# Reading the interface between a minibinder and an ACT domain

The surface we are covering is a largely hydrophobic patch of β-strands, flanked by the N-terminal segment of the chain. It belongs to an ACT domain-containing protein from Thermodesulfobacteriota.

Here is the target: MPRIIRINDFYLEAVPEGHLLLIQSDDRPGVIGLIGTTLGRHDININSMQVGQKYHGRKNIILLSTGSRVGKEALEELIGLSQVDSVRTIEL

And here is our starting minibinder, 91 residues long: MKTLRIEVVTFEFDGRGEAELEVYVDDEDGRPVFAFPFSEEDLNLDEDRLDELIREFLEALEEEDRESGEFEEFLRKALKLAIVLFWELRR

The predicted pose of the binder on its target:
């Protein structure tokens, strides 16, 4: 399967297919759990997750492949999480 | 299996940044398949702007360099993802 393996000096494997969600957040284990719980409340399955680090590990870059489109209501809840800096959907 | 490696080189010129999107397909010589320069103004993406950039890129691709419609569709998706990732990760 073709995939992206590098953006500049940042390595993040990505298959450019389907519903993707890009999240930048604080580097805390609890934040990943909050993201998963939020998506679960909206019946959105997570097919895969890639986590990278930014700023010497202070921030996380999270790229998720979801089983369905992440709608406006779920996005608003994700953006409202205090540890989440940004959320972007990518529909491919 | 083909692996797409995307690299963006940023040059500063009198306080302005410019960028070139370079795409490498996993092949024997490791040279970029193509390069598409764009400015910082192009990096201020909304959906209409993104579609415009992708269309301009695809128009620059020579027809003889295309393998199939499946390859063109993959490339479009990969470029869209790469541009969005580049934009978001620069912040």
């Amino acid at each position: 399967m073709p995939r992206i393996i590098r953006i500049n000096d940042f390595y993040l494997e990505a298959v450019p297919e389907g519903h993707l969600l890009l999240i930048q957040s604080d580097d805390r284990p609890g934040v990943i759990g909050l993201i998963g719980t939020t998506l679960g409340r909206h019946d959105i399955n997570i097919n895969s997750m890639q986590v990278g680090q930014k700023y010497h590990g202070r921030k996380n870059i999270i790229l998720l492949s979801t089983g369905s489109r992440v709608g406006k209501e779920a996005l608003e809840e994700l953006i409202g999480l205090s540890q989440v800096d940004s959320v972007r959907t990518i529909e491919l | 299996m083909k692996t797409l490696r995307i690299e963006v080189v940023t040059f500063e010129f009198d306080g302005r940044g410019e960028a070139e999107l370079e795409v490498y397909v996993d092949d024997e010589d490791g040279r970029p398949v193509f390069a598409f320069p764009f400015s910082e103004e192009d990096l201020n993406l909304d959906e209409d702007r993104l579609d415009e950039l992708i269309r301009e890129f695809l128009e620059a691709l020579e027809e003889e360099d295309r393998e199939s419609g499946e390859f063109e569709e993959f490339l479009r998706k990969a470029l869209k993802l790469a541009i969005v990732l580049f934009w978001e990760l620069r912040r």

However believable they look, all structures and binding effects here are computed, not measured.

The binder's first strand lies against target I4 and R6, while its third helix covers target P16, L20, L22 and I90. We compare each variant with the parent, the best design so far. Changes arrive together, so any explanation that singles one out is an inference.

## The third helix and target L22

We begin with V8Y, F74M and L85K, and the predicted effect is strongly negative. In the parent, V8 grazes target N8, F74 rests on target P2 and P16, and L85 sits against target I7 and L22. The variant cannot be placed reliably, so we have no new contacts to read. Burying a charged lysine among hydrophobic residues is a plausible cause.

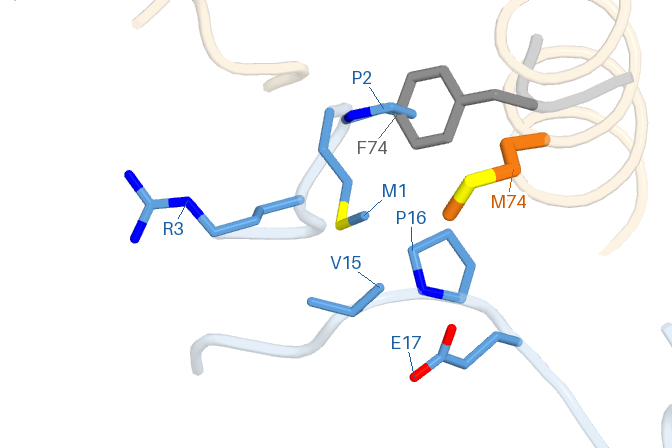
F74M near target P2, R3 and P16, with the old side chain gray, the new one orange and target residues blue. Throughout, dashed lines are the polar contacts of just the one model drawn; only those that persist from model to model count as bonds in the text.

With K80R, L85M and E88H, the variant ranks about level, and we keep the parent. Binder position 80 still touches target L92, and M85 keeps target L22 while trading I7 for L12. H88 gives up a salt bridge to target R88 and hydrogen-bonds to target S86, suggesting that the bridge is replaceable.

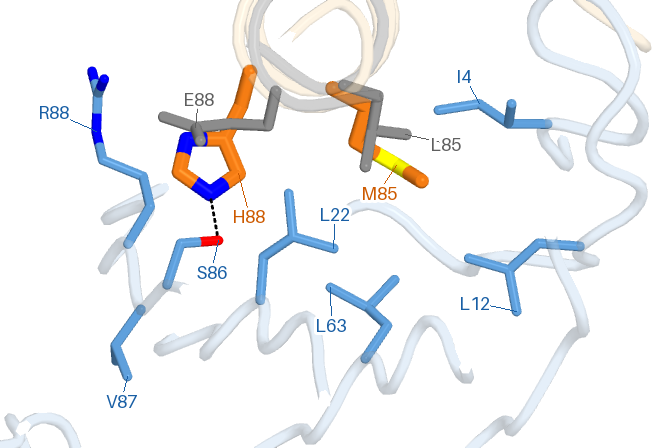
E88H and L85M beside target L12, L22, S86 and R88.

R5Y, L85I and E88M together rank better, giving us a new parent. Y5 removes a positive charge near target R6. I85 adds target F10 to I7 and L22, and M88 exchanges the salt bridge for packing along target L22, I23 and Q24. Less repulsion and fuller hydrophobic coverage may both help, although binder L81 loses target I90 and L92.

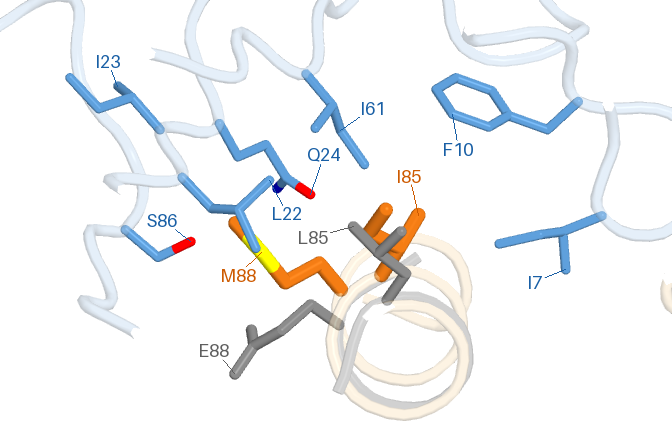
E88M and L85I among target I7, F10, L22, I23 and Q24.

## Target R6 and the length of the helix

Now take L4Y, E7F and K80E, which come out far behind in the prediction. In the parent, L4 brushes target R3, E7 pairs with target R6, and K80 lies on target L92. No dependable arrangement emerges for the variant. Losing the salt bridge could matter, but we cannot separate it from the other changes.

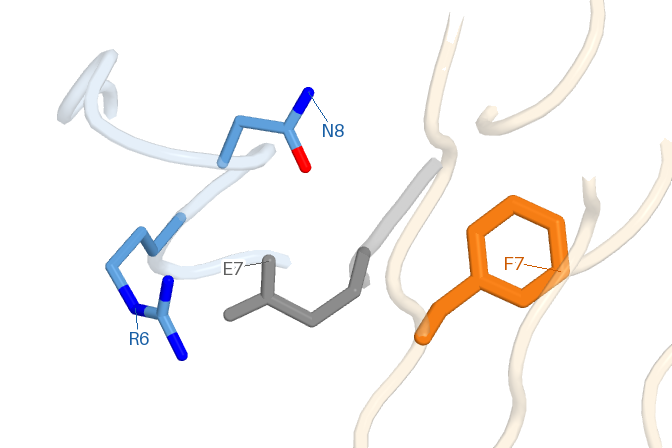
E7F near target R6 and N8, with the variant laid onto the parent's pose.

The combination of L81V, A82Y and M88E is computed to be unfavorable. The shorter V81 touches target I90 and L92 but lets go of P16 and L20. Y82, for all its bulk, still meets only target I7. E88 recovers its salt bridge at the expense of packing on target I23 and Q24, so lost packing may be the cost.

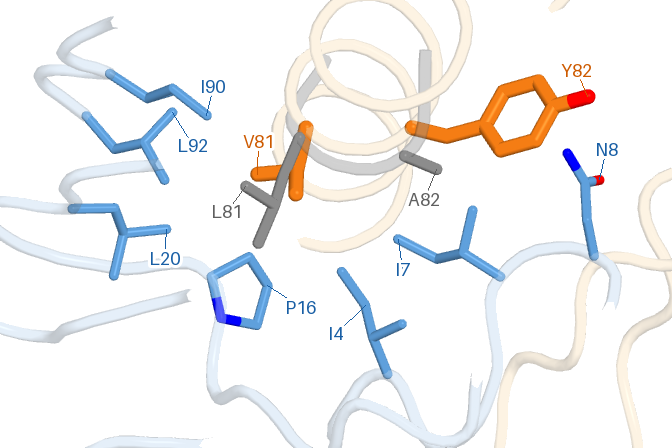
L81V and A82Y with target I4, I7, P16, L20, I90 and L92.

Y5E, F74Y and I85L rank worse. E5 gains a salt bridge to target R6, but Y74 slips off target P16, L85 loses target F10, and binder M88 leaves target I23 and Q24. An extra charge pair apparently cannot make up for thinner packing along the helix.

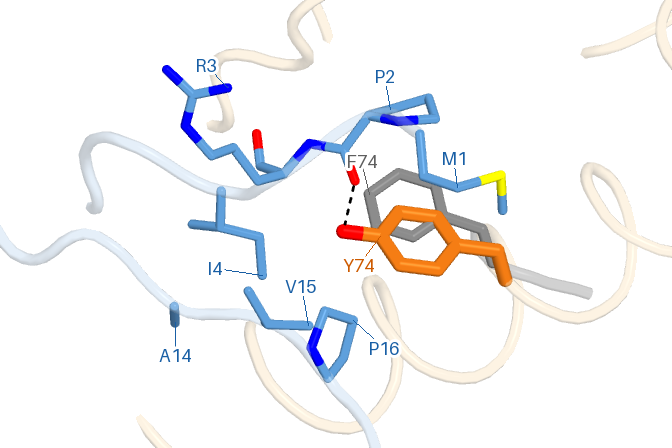
F74Y beside target M1, P2, R3 and P16.

For E7L, V8Y and L89Q, the predicted effect is negative. L7 cannot form the salt bridge to target R6, and Y8 leans on that arginine in place of a backbone hydrogen bond to target N8. Polar Q89 keeps target F10 but loses K54 and I61, a site that probably suits leucine better.

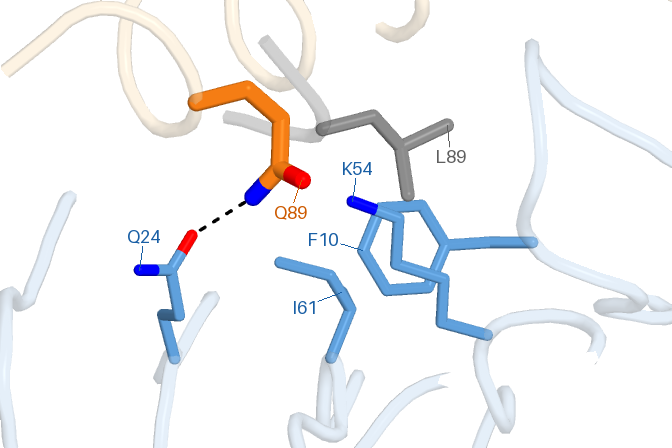
L89Q among target F10, Q24, K54 and I61.

Next come E28R, F74I and F86N, and the variant ranks worse. Binder loop position 28, previously without a steady contact, now puts a positive charge near target R6, where we expect repulsion. I74 keeps target P2 but trades R3 and P16 for I5, and N86 loses a faint contact with target N8.

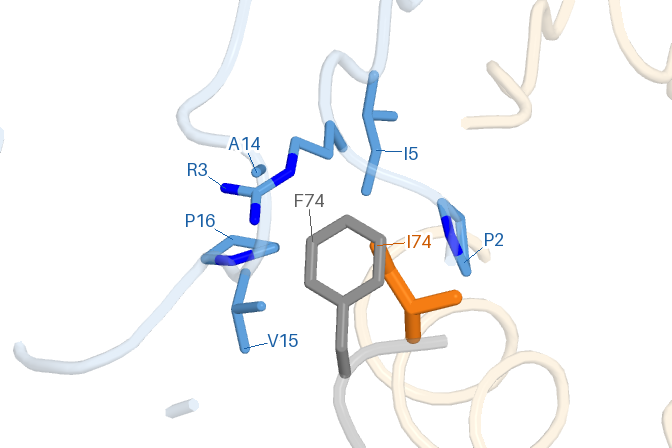
F74I near target P2, R3, I5 and P16.

K2R, E7N and L81I come out behind in the prediction. Binder position 2 has no lasting contact either way, and I81 swaps target I4 for I90. Neutral N7 only grazes target R6, which again points to the missing salt bridge.

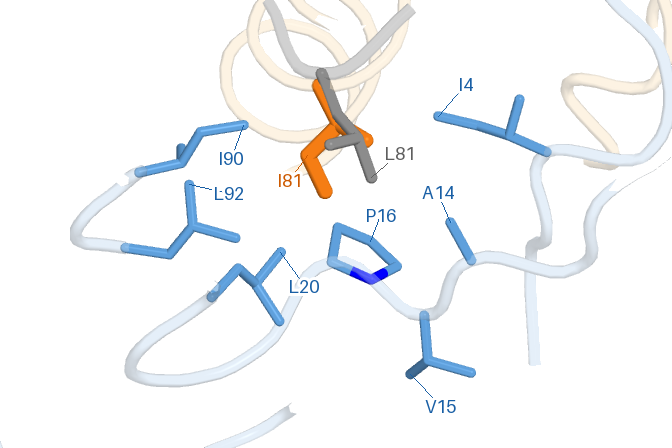
L81I with target I4, P16, L20 and I90.

## The helix and the binder's two ends

K77T, I85D and F86W are computed to be highly unfavorable. The parent's K77 lies over target P16 and L92, its I85 meets target I7, F10 and L22, and its F86 skims target N8. The variant has no trustworthy placement. As with lysine earlier, a charge at binder position 85 is the natural suspect, since it would have to shed water in a nonpolar site.

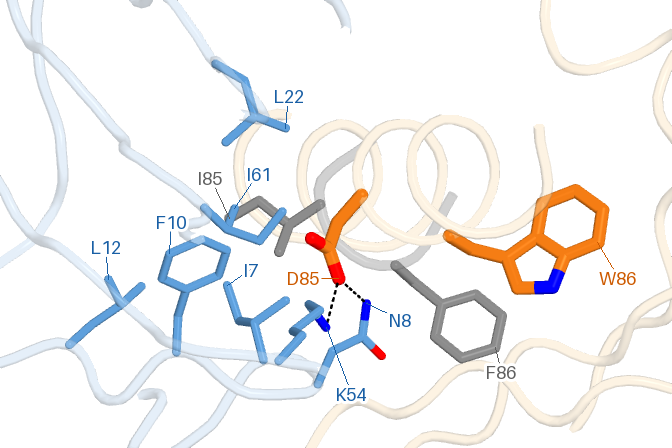
I85D and F86W near target I7, N8, F10 and L22.

T3R, L79A and R91S rank far better, and this variant becomes the parent. Binder R3 now lies against target I5, where threonine had no steady contact. Binder position 79 stays off the target, and S91, like the arginine before it, only brushes target Q24 and K54. Elsewhere, binder I6 gains target I7, while binder E47, on the second helix, reaches target I90 and the backbone of E91. The binder may settle more snugly overall, but the contacts do not tell us which change is responsible.

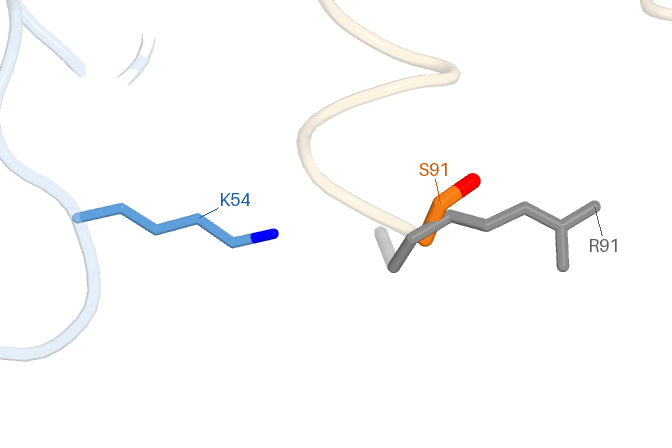
R91S beside target K54.

## The first strand and the helix tip

With I6W, K80A and W87D, the predicted effect is strongly negative. The parent's I6 packs against target I4 and I7 and pairs its backbone with target R6 and N8. W6 keeps none of this, and A80 loses target E91 and L92. D87 gains a salt bridge to target R88, but the binder shifts and its pairing with target R3 disappears. Tryptophan may be too large for this strand position.

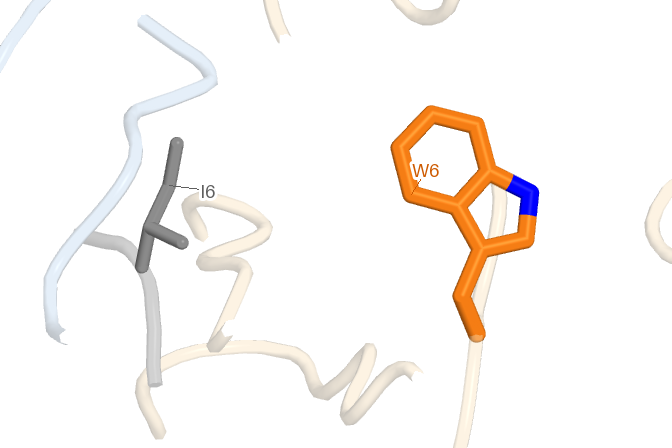
I6W, with the old binder laid onto the new pose and no target residue close enough to draw.

V8I, A78I and W87D rank far worse. I8 pairs its backbone with target R6 as well as N8, and binder I6 now pairs with target R3 and I5, so the strand has slid along its partner. I78 keeps target P16 but loses I4, perhaps because it crowds a space suited to alanine. D87 again bridges to target R88 without rescuing the variant.

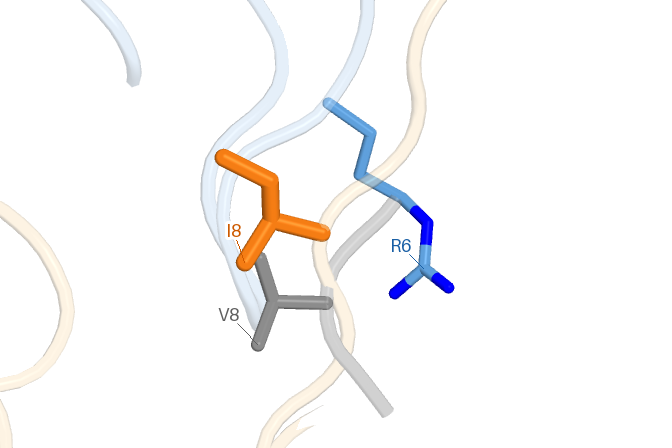
V8I near target R6, with the old binder laid onto the new pose.

What about E28Q, V84I and L89F? They come out far behind in the prediction. In this parent, E28 forms a salt bridge to target R6, which neutral glutamine loses. I84 drops target L22, and F89 gains target Q24 but gives up both packing and a backbone hydrogen bond with target K54. Larger hydrophobic residues need not fit better.

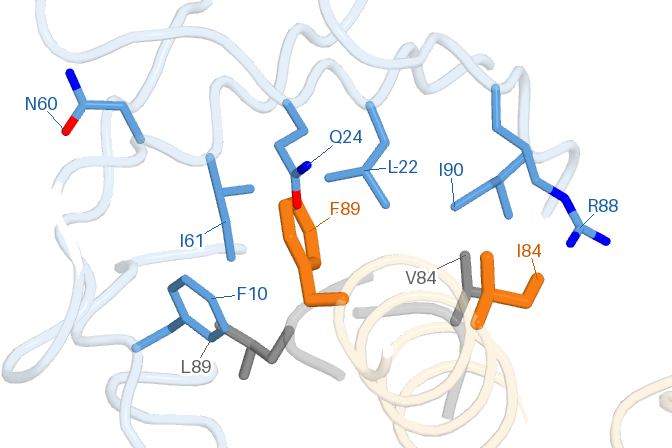
L89F and V84I among target F10, L22, Q24, I61, R88 and I90.

I6V, E7P and E28S are computed to be very unfavorable. All three positions lose their contacts, including both salt bridges to target R6, and the binder shifts. Proline lacks a backbone amide hydrogen and fits strands poorly, so it may also disturb the neighboring pairing.

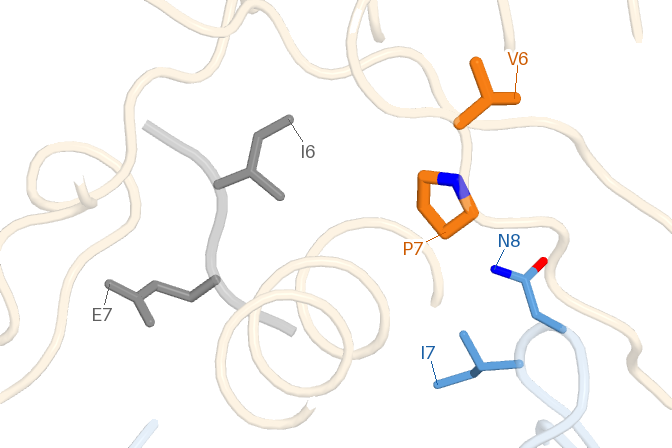
I6V and E7P near target I7 and N8, with the old binder laid onto the new pose.

The variant with Y5L, F86S and M88T ranks far worse. L5 keeps target I5 and R6, and S86 gains a hydrogen bond to target N8. Short T88, however, retains only target L22, losing I23, Q24 and K54. Its limited reach may combine with losses elsewhere, including the bridge from binder E28 to target R6.

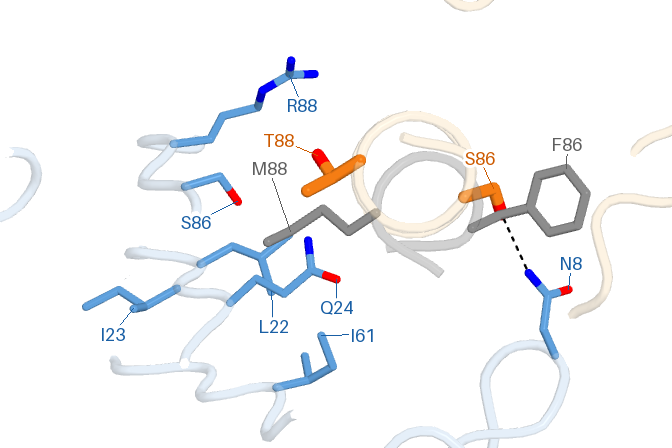
M88T and F86S with target N8, L22, I23 and Q24.

## The whole interface

Our best design carries R5Y, L85I and E88M, followed by T3R, L79A and R91S. It ranks far better than the start, and its interface is predicted with confidence.

Its sequence is: MKRLYIEVVTFEFDGRGEAELEVYVDDEDGRPVFAFPFSEEDLNLDEDRLDELIREFLEALEEEDRESGEFEEFLRKAAKLAIVIFWMLRS

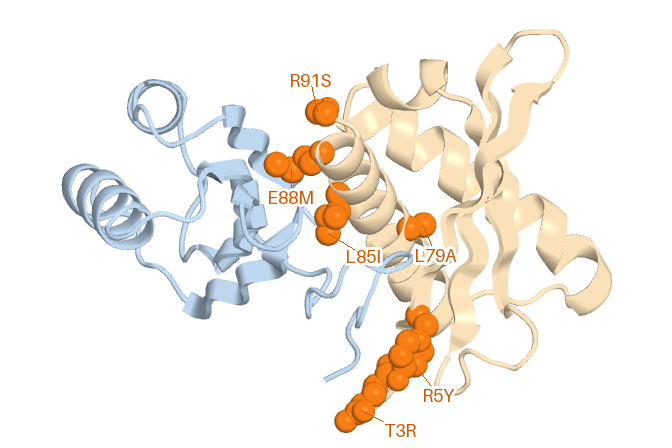
The final complex, with the target pale blue, the binder pale orange and side chains that differ from the start as orange spheres.

So what does this target want? The predictions favor a binder strand that pairs its backbone with target R3 through N8, with isoleucine at binder position 6. Around target R6, they favor glutamates at binder positions 7 and 28 and an uncharged residue at 5. Arginine at binder position 3 belongs to the best combination, though its own share is unknown.

Along the binder's third helix, they favor a closely fitted hydrophobic face: aromatic F74, small A78 and aliphatic L81 around target P16, then V84, I85 and long, flexible M88 around target L22, and L89 against target F10, K54 and I61. They disfavor variants that put a charge at binder position 85, remove the acids beside target R6, add bulk or proline to the strand, or trade hydrophobic packing for a salt bridge at the rim.